Biochemist: An arginine flanked by a leucine and a lysine marks the site on our target, the RNase P modulator RnpM from Amphibacillus.

The target sequence is: MPKKNKKIPLRKCIITQEMKPKQELIRVVKTKDGDVFVDPSGKKNGRGAYVSHDLSIVDQAESSQSIERHFQVKAIKEVYQDLRKVIQGEDLE

The starting nanobody, numbered sequentially rather than by an antibody scheme, is: QVQLVESGGGLVQAGGSLRLSCTASGYISSNYIMAWYRQAPGKERELVAAIDGGGNTLYADSVKGRFTISRDNTKNTVSLQMDSLKPEDTAVYYCNAASDDDYDYKAEDFWGQGTQVTVSS

The two are predicted to dock like this:
């Protein structure tokens, strides 16, 4: 089928707990090896979590260490920087 | 594989009520966002209501105060109580189970076949 006839499914932003269409969120992934990174494609293997396309929400998440708590990992400053790049339309590469 | 089966659609007069039900086969109930979408002829599909595993809900503005989504994880069922129905609510209503990526990166999203709701003047 070249096109689905149904609406794109919802996911939940782990910061705000708001449910939104998946395309309105940025996926962050934790691999089985414990690496955490931003996944703009939504196709990388691992445990996923979704964050709103909103700089103020990313700031809130960083100051409260929400992503670190969610994934049970230590400091991930690079992830917060990469989230901001995606929101601002910059390439991560 | 998970299948979603909707029931409860039909014809009702404006101001009346219907209760839609969606039952999932297989294991999905606690890990997924369950939702109802609708599509009227000539219009795009729109979200009506959603409920997550913790009981948090989301409603489209057009149905707030009239519709209530509820979930019974022990029966793998999500329901939509529709009160004060209007002709504008006429549509095919689809049940959706949206993956909870937090537990299973390979989890799939699932859709029902739809049930017709027709509200007459």

How do they meet?

Structural biologist: Every structure and change in binding here is predicted, not measured. That arginine, R11, lies in a basic target loop. From the binder's CDR3, D109 forms a salt bridge with it and S99 a backbone hydrogen bond. Binder D52 pairs with target K12, while binder I33, L47 and L58 cover a patch around target L10 and M19.

Biochemist: What happens with I51L and T57H in CDR2, plus A98L in CDR3?

Structural biologist: Computed binding goes down. I51 and T57 originally graze target M19, and A98 grazes target P9, L10 and R11. The mutant has no reliable pose, so the cause is unclear, and the starting design remains the incumbent.

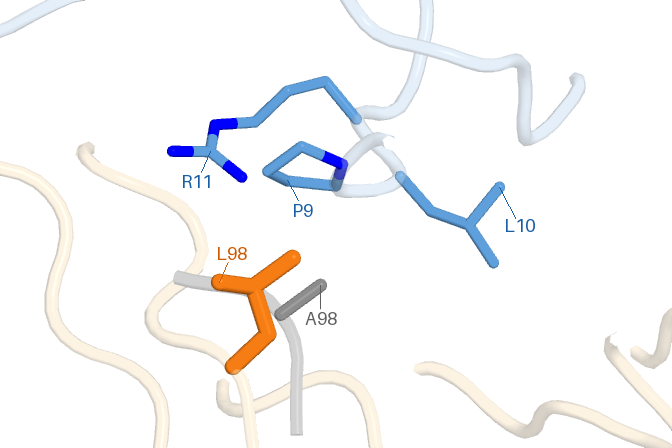
A98L near target P9, L10 and R11, with the old side chain gray, the new one orange and target residues blue. Throughout, dashed lines are the polar contacts of just the one model drawn; a bond that most other predictions lack is treated as absent in the text.

Biochemist: And A50S alone, in CDR2?

Structural biologist: It comes out far behind in the prediction. The alanine lightly touches target L10 and M19, and the serine mutant cannot be placed with confidence. A hydroxyl may be costly to bury beside those hydrophobic side chains.

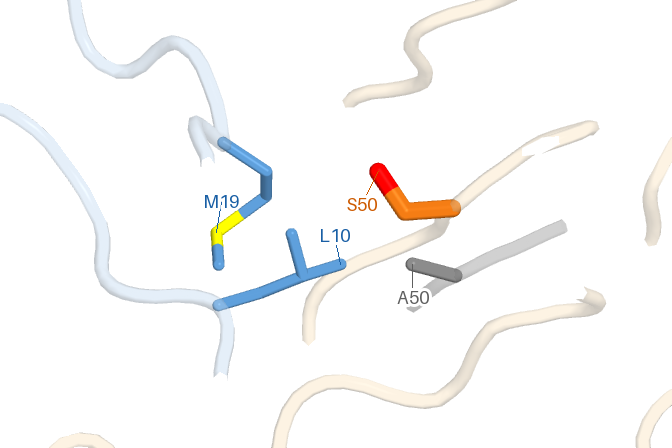
A50S beside target L10 and M19.

Biochemist: What about D100P and Y105D, both in CDR3?

Structural biologist: Computed binding goes up, and both enter the incumbent. D100 has no lasting contact, whereas P100 rests against target K12 and shares a backbone hydrogen bond with it. D105 packs against target N45, which the tyrosine only brushes, and binder D52 gains contact with target M19. Proline may brace the loop, though this mutant cannot divide the credit.

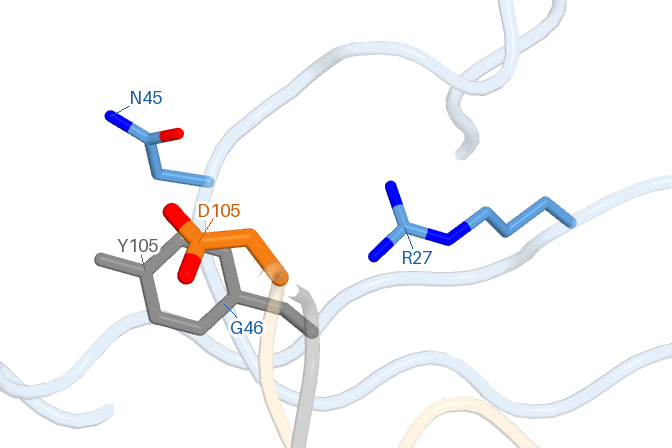
Y105D with target R27, N45 and G46.

Biochemist: How does D101Y fare, next along that loop?

Structural biologist: It comes out ahead in the prediction and is kept. In the incumbent, D101 only skims the target at R11, R47 through Y50, and H70. Tyrosine settles against H70, suggesting that its ring reaches surface the short aspartate cannot cover.

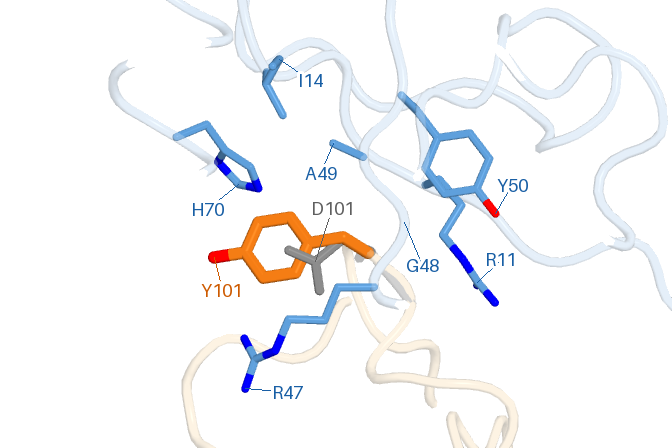
D101Y among target R11, I14, R47, Y50 and H70.

Biochemist: Does D102E, also in CDR3, change anything?

Structural biologist: Computed binding holds about level, so D102 stays. Both acids form salt bridges with target R11 and R27 and hydrogen bonds with target G48 and Y50. The longer glutamate adds a bridge to target K22 but loses packing against G48, which may be an even trade.

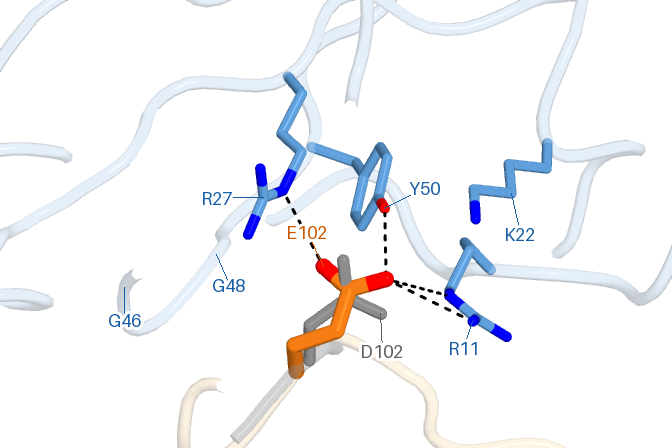
D102E with target R11, K22, R27, G48 and Y50.

Biochemist: Suppose CDR3 takes A98G and K106Y.

Structural biologist: The pair comes out behind in the prediction. Glycine loses alanine's light contacts, and neither residue at 106 engages the target steadily. Binder R45 leaves target K7, binder D109 exchanges packing against target P9 for a bridge to K7, and binder L58 gains target L10. A more flexible loop might explain this rearrangement.

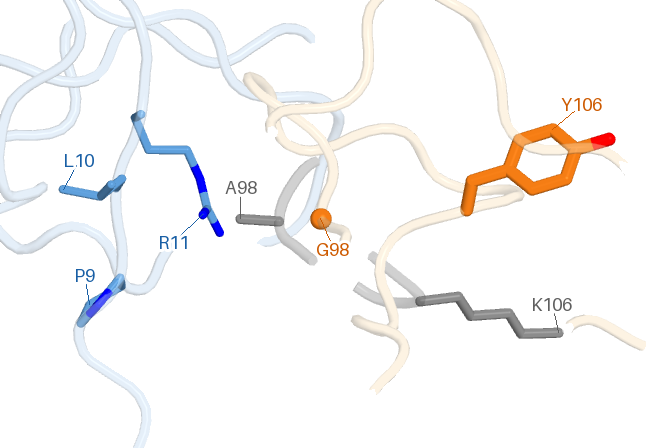
A98G and K106Y, with target P9, L10 and R11.

Biochemist: What do S99L and D109S do in the same loop?

Structural biologist: They send computed binding sharply down. Target R11 loses both its hydrogen bond from position 99 and its salt bridge from 109, and packing against target P9 disappears. The replacements make only glancing contacts. Losing a charge partner for R11 is a plausible cause, but neither substitution is isolated.

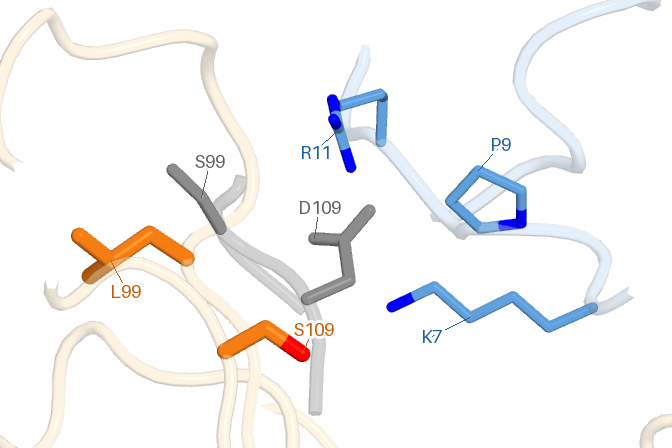
D109S and S99L near target K7, P9 and R11.

Biochemist: And S30D in CDR1, with S99D and K106Y in CDR3?

Structural biologist: The prediction is essentially unchanged, and the incumbent stands. Positions 30 and 106 have no stable target contact before or after. D99 keeps serine's hydrogen bond to target R11, which uses the backbone and so need not depend on the side chain.

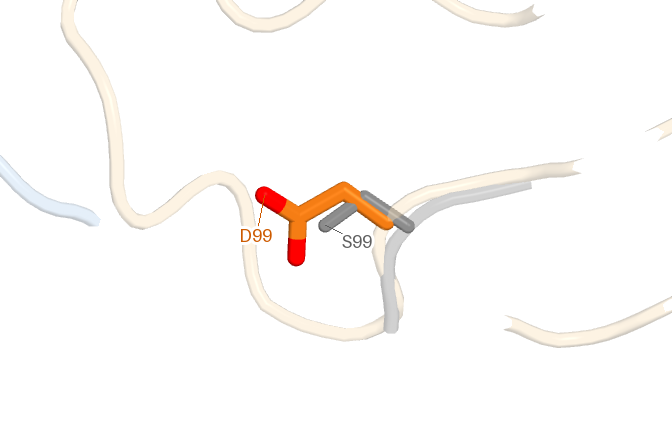
S99D, with no target residue close enough to be drawn.

Biochemist: How about T57V in CDR2 with D109H in CDR3?

Structural biologist: That mutant falls far behind in the prediction. Valine grazes target M19 just as threonine does, but H109 loses the bridge to target R11 and scarcely reaches target P9. The contacts point toward the missing carboxylate, whose negative charge histidine cannot supply.

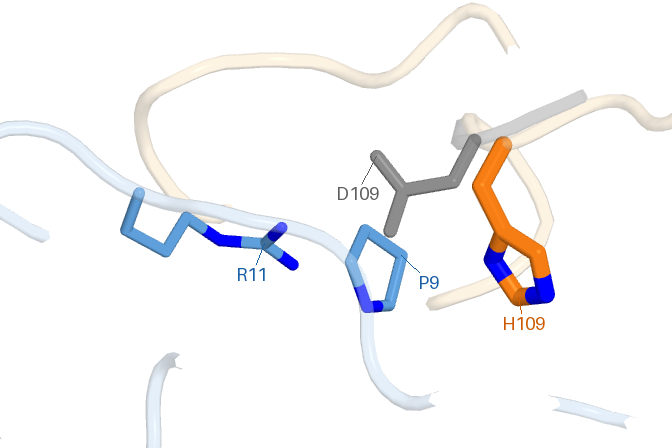
D109H beside target P9 and R11.

Biochemist: What follows from D52H in CDR2 and N96D at the base of CDR3?

Structural biologist: Computed binding goes down steeply. In the incumbent, D52 bridges to target K12 and lies against target M19, while N96 just brushes target P9. No dependable pose emerges for the mutant, so blaming a broken K12 bridge is only an inference.

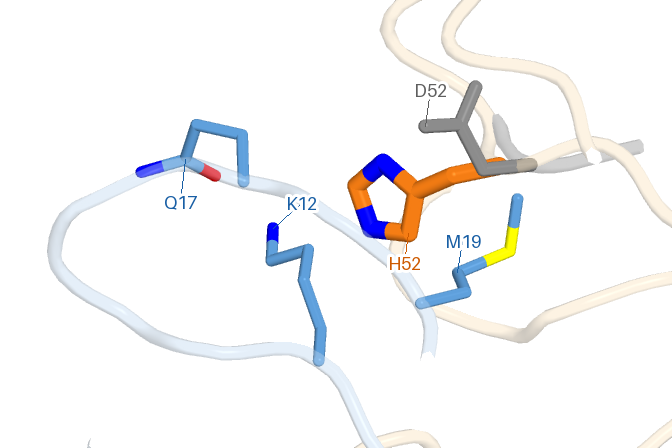
D52H with target K12, Q17 and M19.

Biochemist: Take Y101I and D102T together, in CDR3.

Structural biologist: They come out behind in the prediction. Position 101 trades target H70 for target A49. T102 retains the backbone bond to target G48 and packing against target Y50, but a hydrogen bond to target R27 replaces the salt bridges to R11 and R27. Losing the charge, the ring or both may be responsible.

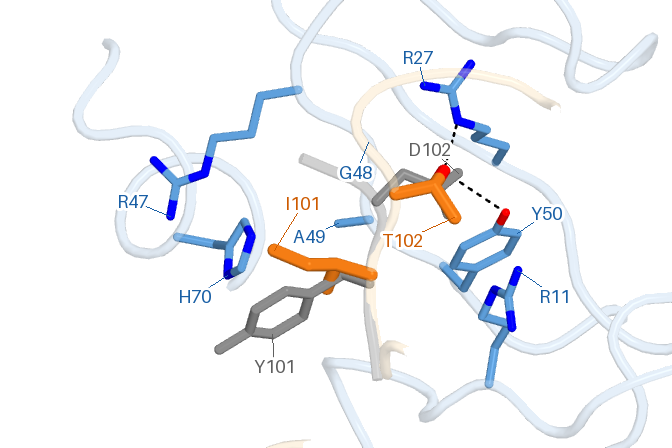
D102T and Y101I with target R11, R27, A49, Y50 and H70.

Biochemist: And three neighbours at once, P100A, Y101W and D102N?

Structural biologist: Computed binding goes a long way down. A100 still touches target K12 but loses the backbone bond, and W101 lies against target K12 and I14 instead of H70. Neutral N102 keeps only faint contacts. Binder D105 gains a bridge to target K22, while binder D52 leaves target M19. The dismantled network at 102 probably contributes.

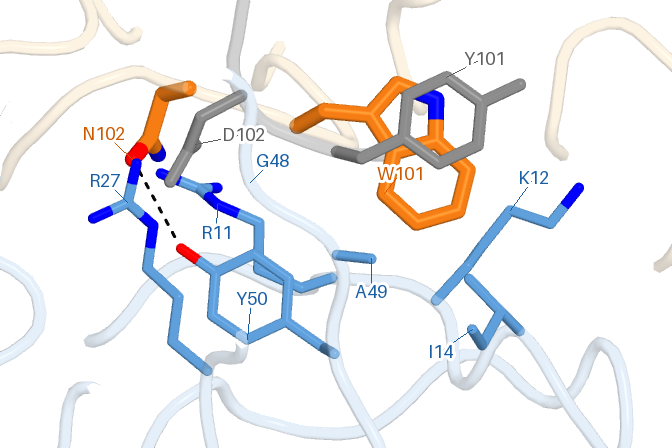
D102N and Y101W among target R11, K12, I14, R27 and Y50.

Biochemist: What of I33V in CDR1 with D109W in CDR3?

Structural biologist: The prediction puts it far behind. I33 spans target L10, R11, K12 and M19, whereas the shorter valine holds only M19. W109 finds no steady partner. Binder Y37 also loses its bond to the target I8 backbone, and binder Y101 leaves target H70. Either substitution could be unseating the interface.

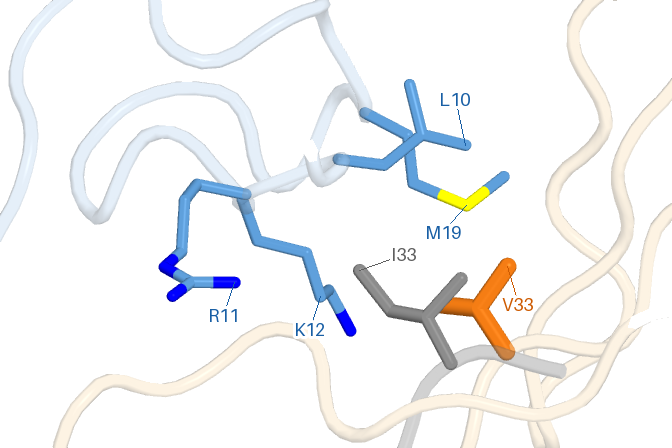
I33V against target L10, R11, K12 and M19.

Biochemist: What if CDR3 combines A98G, S99D and K106Y?

Structural biologist: Computed binding goes up, making this the incumbent. G98 grazes target R11, D99 keeps the backbone bond to it, and Y106 now packs against target K43. Binder Y103 gains a hydrogen bond to target R47. Binder D102 adds packing against R11 and switches a bridge from target R27 to K22, while binder R45 leaves the like-charged target K7.

A98G with K106Y comes out behind without S99D, so the aspartate helps in this setting. Yet S99D with S30D and K106Y makes no clear difference. Perhaps glycine lets the loop adopt a shape in which the extra charge pays off.

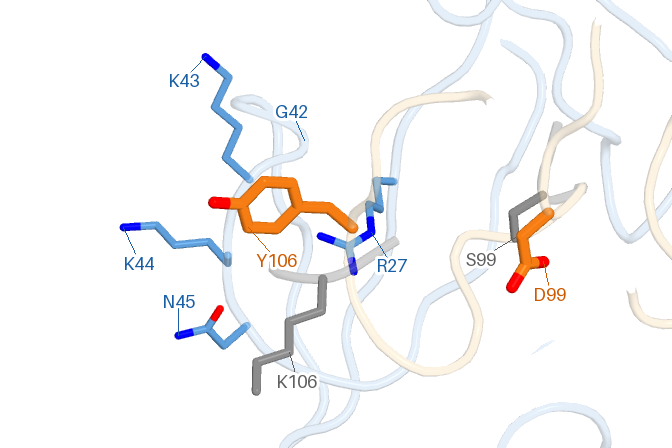
K106Y and S99D near target R27, K43, K44 and N45, with the old binder laid onto the new pose.

Biochemist: Where does T57D, in CDR2, land?

Structural biologist: About even in the prediction, so threonine stays. Either residue merely skims target M19. An added acid seems to offer little here, where it finds no basic partner.

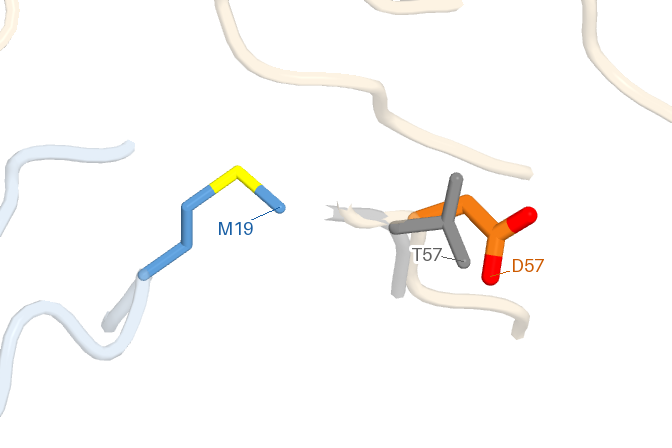
T57D beside target M19.

Biochemist: How about I33V in CDR1 with D99S and P100R in CDR3?

Structural biologist: Computed binding goes down heavily. The incumbent uses these positions to hold target L10, R11, K12 and M19, and the mutant has no trustworthy pose. Arginine might be repelled by that basic stretch, but its effect cannot be separated from the other two.

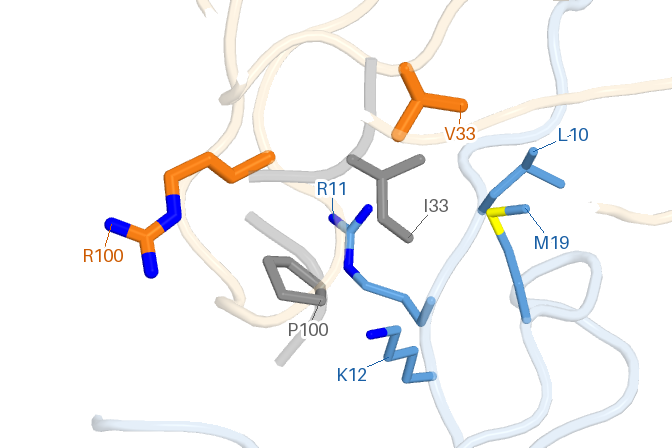
I33V and P100R with target L10, R11, K12 and M19.

Biochemist: And P100D alone, restoring the starting residue?

Structural biologist: It comes out far behind in the prediction. Aspartate keeps both the packing and the backbone bond with target K12. However, binder Y103, D105 and A107 lose their hydrogen bonds to target G48, G46 and R11, respectively. This suggests that proline's constrained backbone organizes the rest of CDR3.

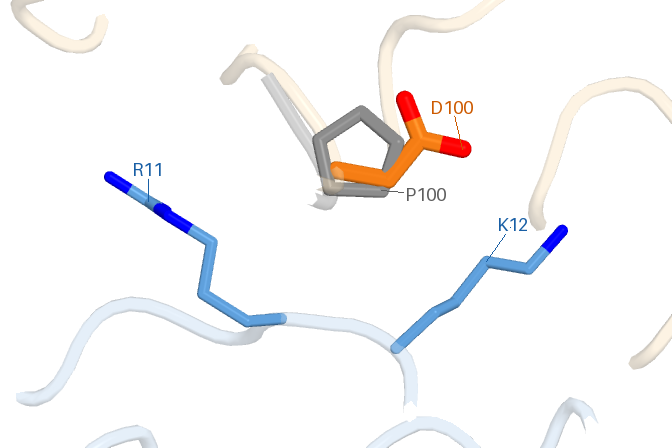
P100D beside target R11 and K12.

Biochemist: What about P100D together with Y101D?

Structural biologist: Computed binding goes far down. In the incumbent, P100 holds target K12, while Y101 packs against target K12, I14 and H70 and hydrogen-bonds to target Q17. The mutant's pose is too uncertain to read, though two aspartates plausibly sacrifice both loop rigidity and aromatic packing.

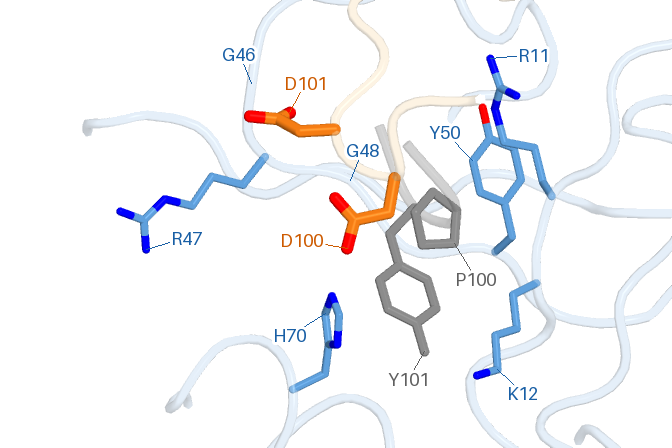
Y101D and P100D near target R11, K12, R47 and H70, with the mutant laid onto the earlier design's pose.

Biochemist: Which design is best overall?

Structural biologist: The one carrying A98G, S99D, D100P, D101Y, Y105D and K106Y, all in CDR3. It comes out far ahead of the start in the prediction, with moderate confidence in its modelled interface.

Its sequence is: QVQLVESGGGLVQAGGSLRLSCTASGYISSNYIMAWYRQAPGKERELVAAIDGGGNTLYADSVKGRFTISRDNTKNTVSLQMDSLKPEDTAVYYCNAGDPYDYDDYAEDFWGQGTQVTVSS

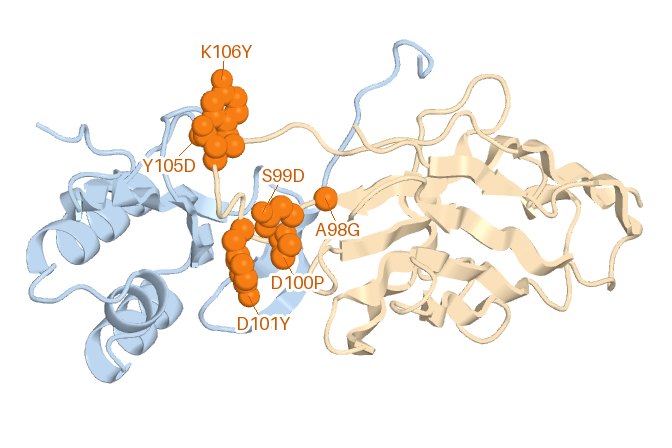
The whole final complex, with the target pale blue, the binder pale orange and side chains that differ from the start as orange spheres.

Biochemist: So what does this target want from a binder?

Structural biologist: The predictions favor acids placed against particular basic residues: binder D109 at target R11, D52 at target K12, and D102 between target R11 and K22. Glutamate does about as well at 102 in the one background examined. They also favor nonpolar cover from binder I33, A50, L47 and L58 over target L10 and M19.

Within CDR3, they favor proline at 100 and tyrosine at 101, reaching toward target H70. G98, D99 and Y106 are best taken as a set, with binder Y103, D105 and Y106 lining the target loop from K43 to G48.

They argue against a hydroxyl at binder position 50 and against giving up P100. Shortening I33 or removing the paired acids also looks costly, although that evidence comes from combined substitutions. Avoid adding negative charge just because the target is basic: aspartate brings no predicted gain at 57, and at 100 and 101 it comes out behind residues that offer shape and packing.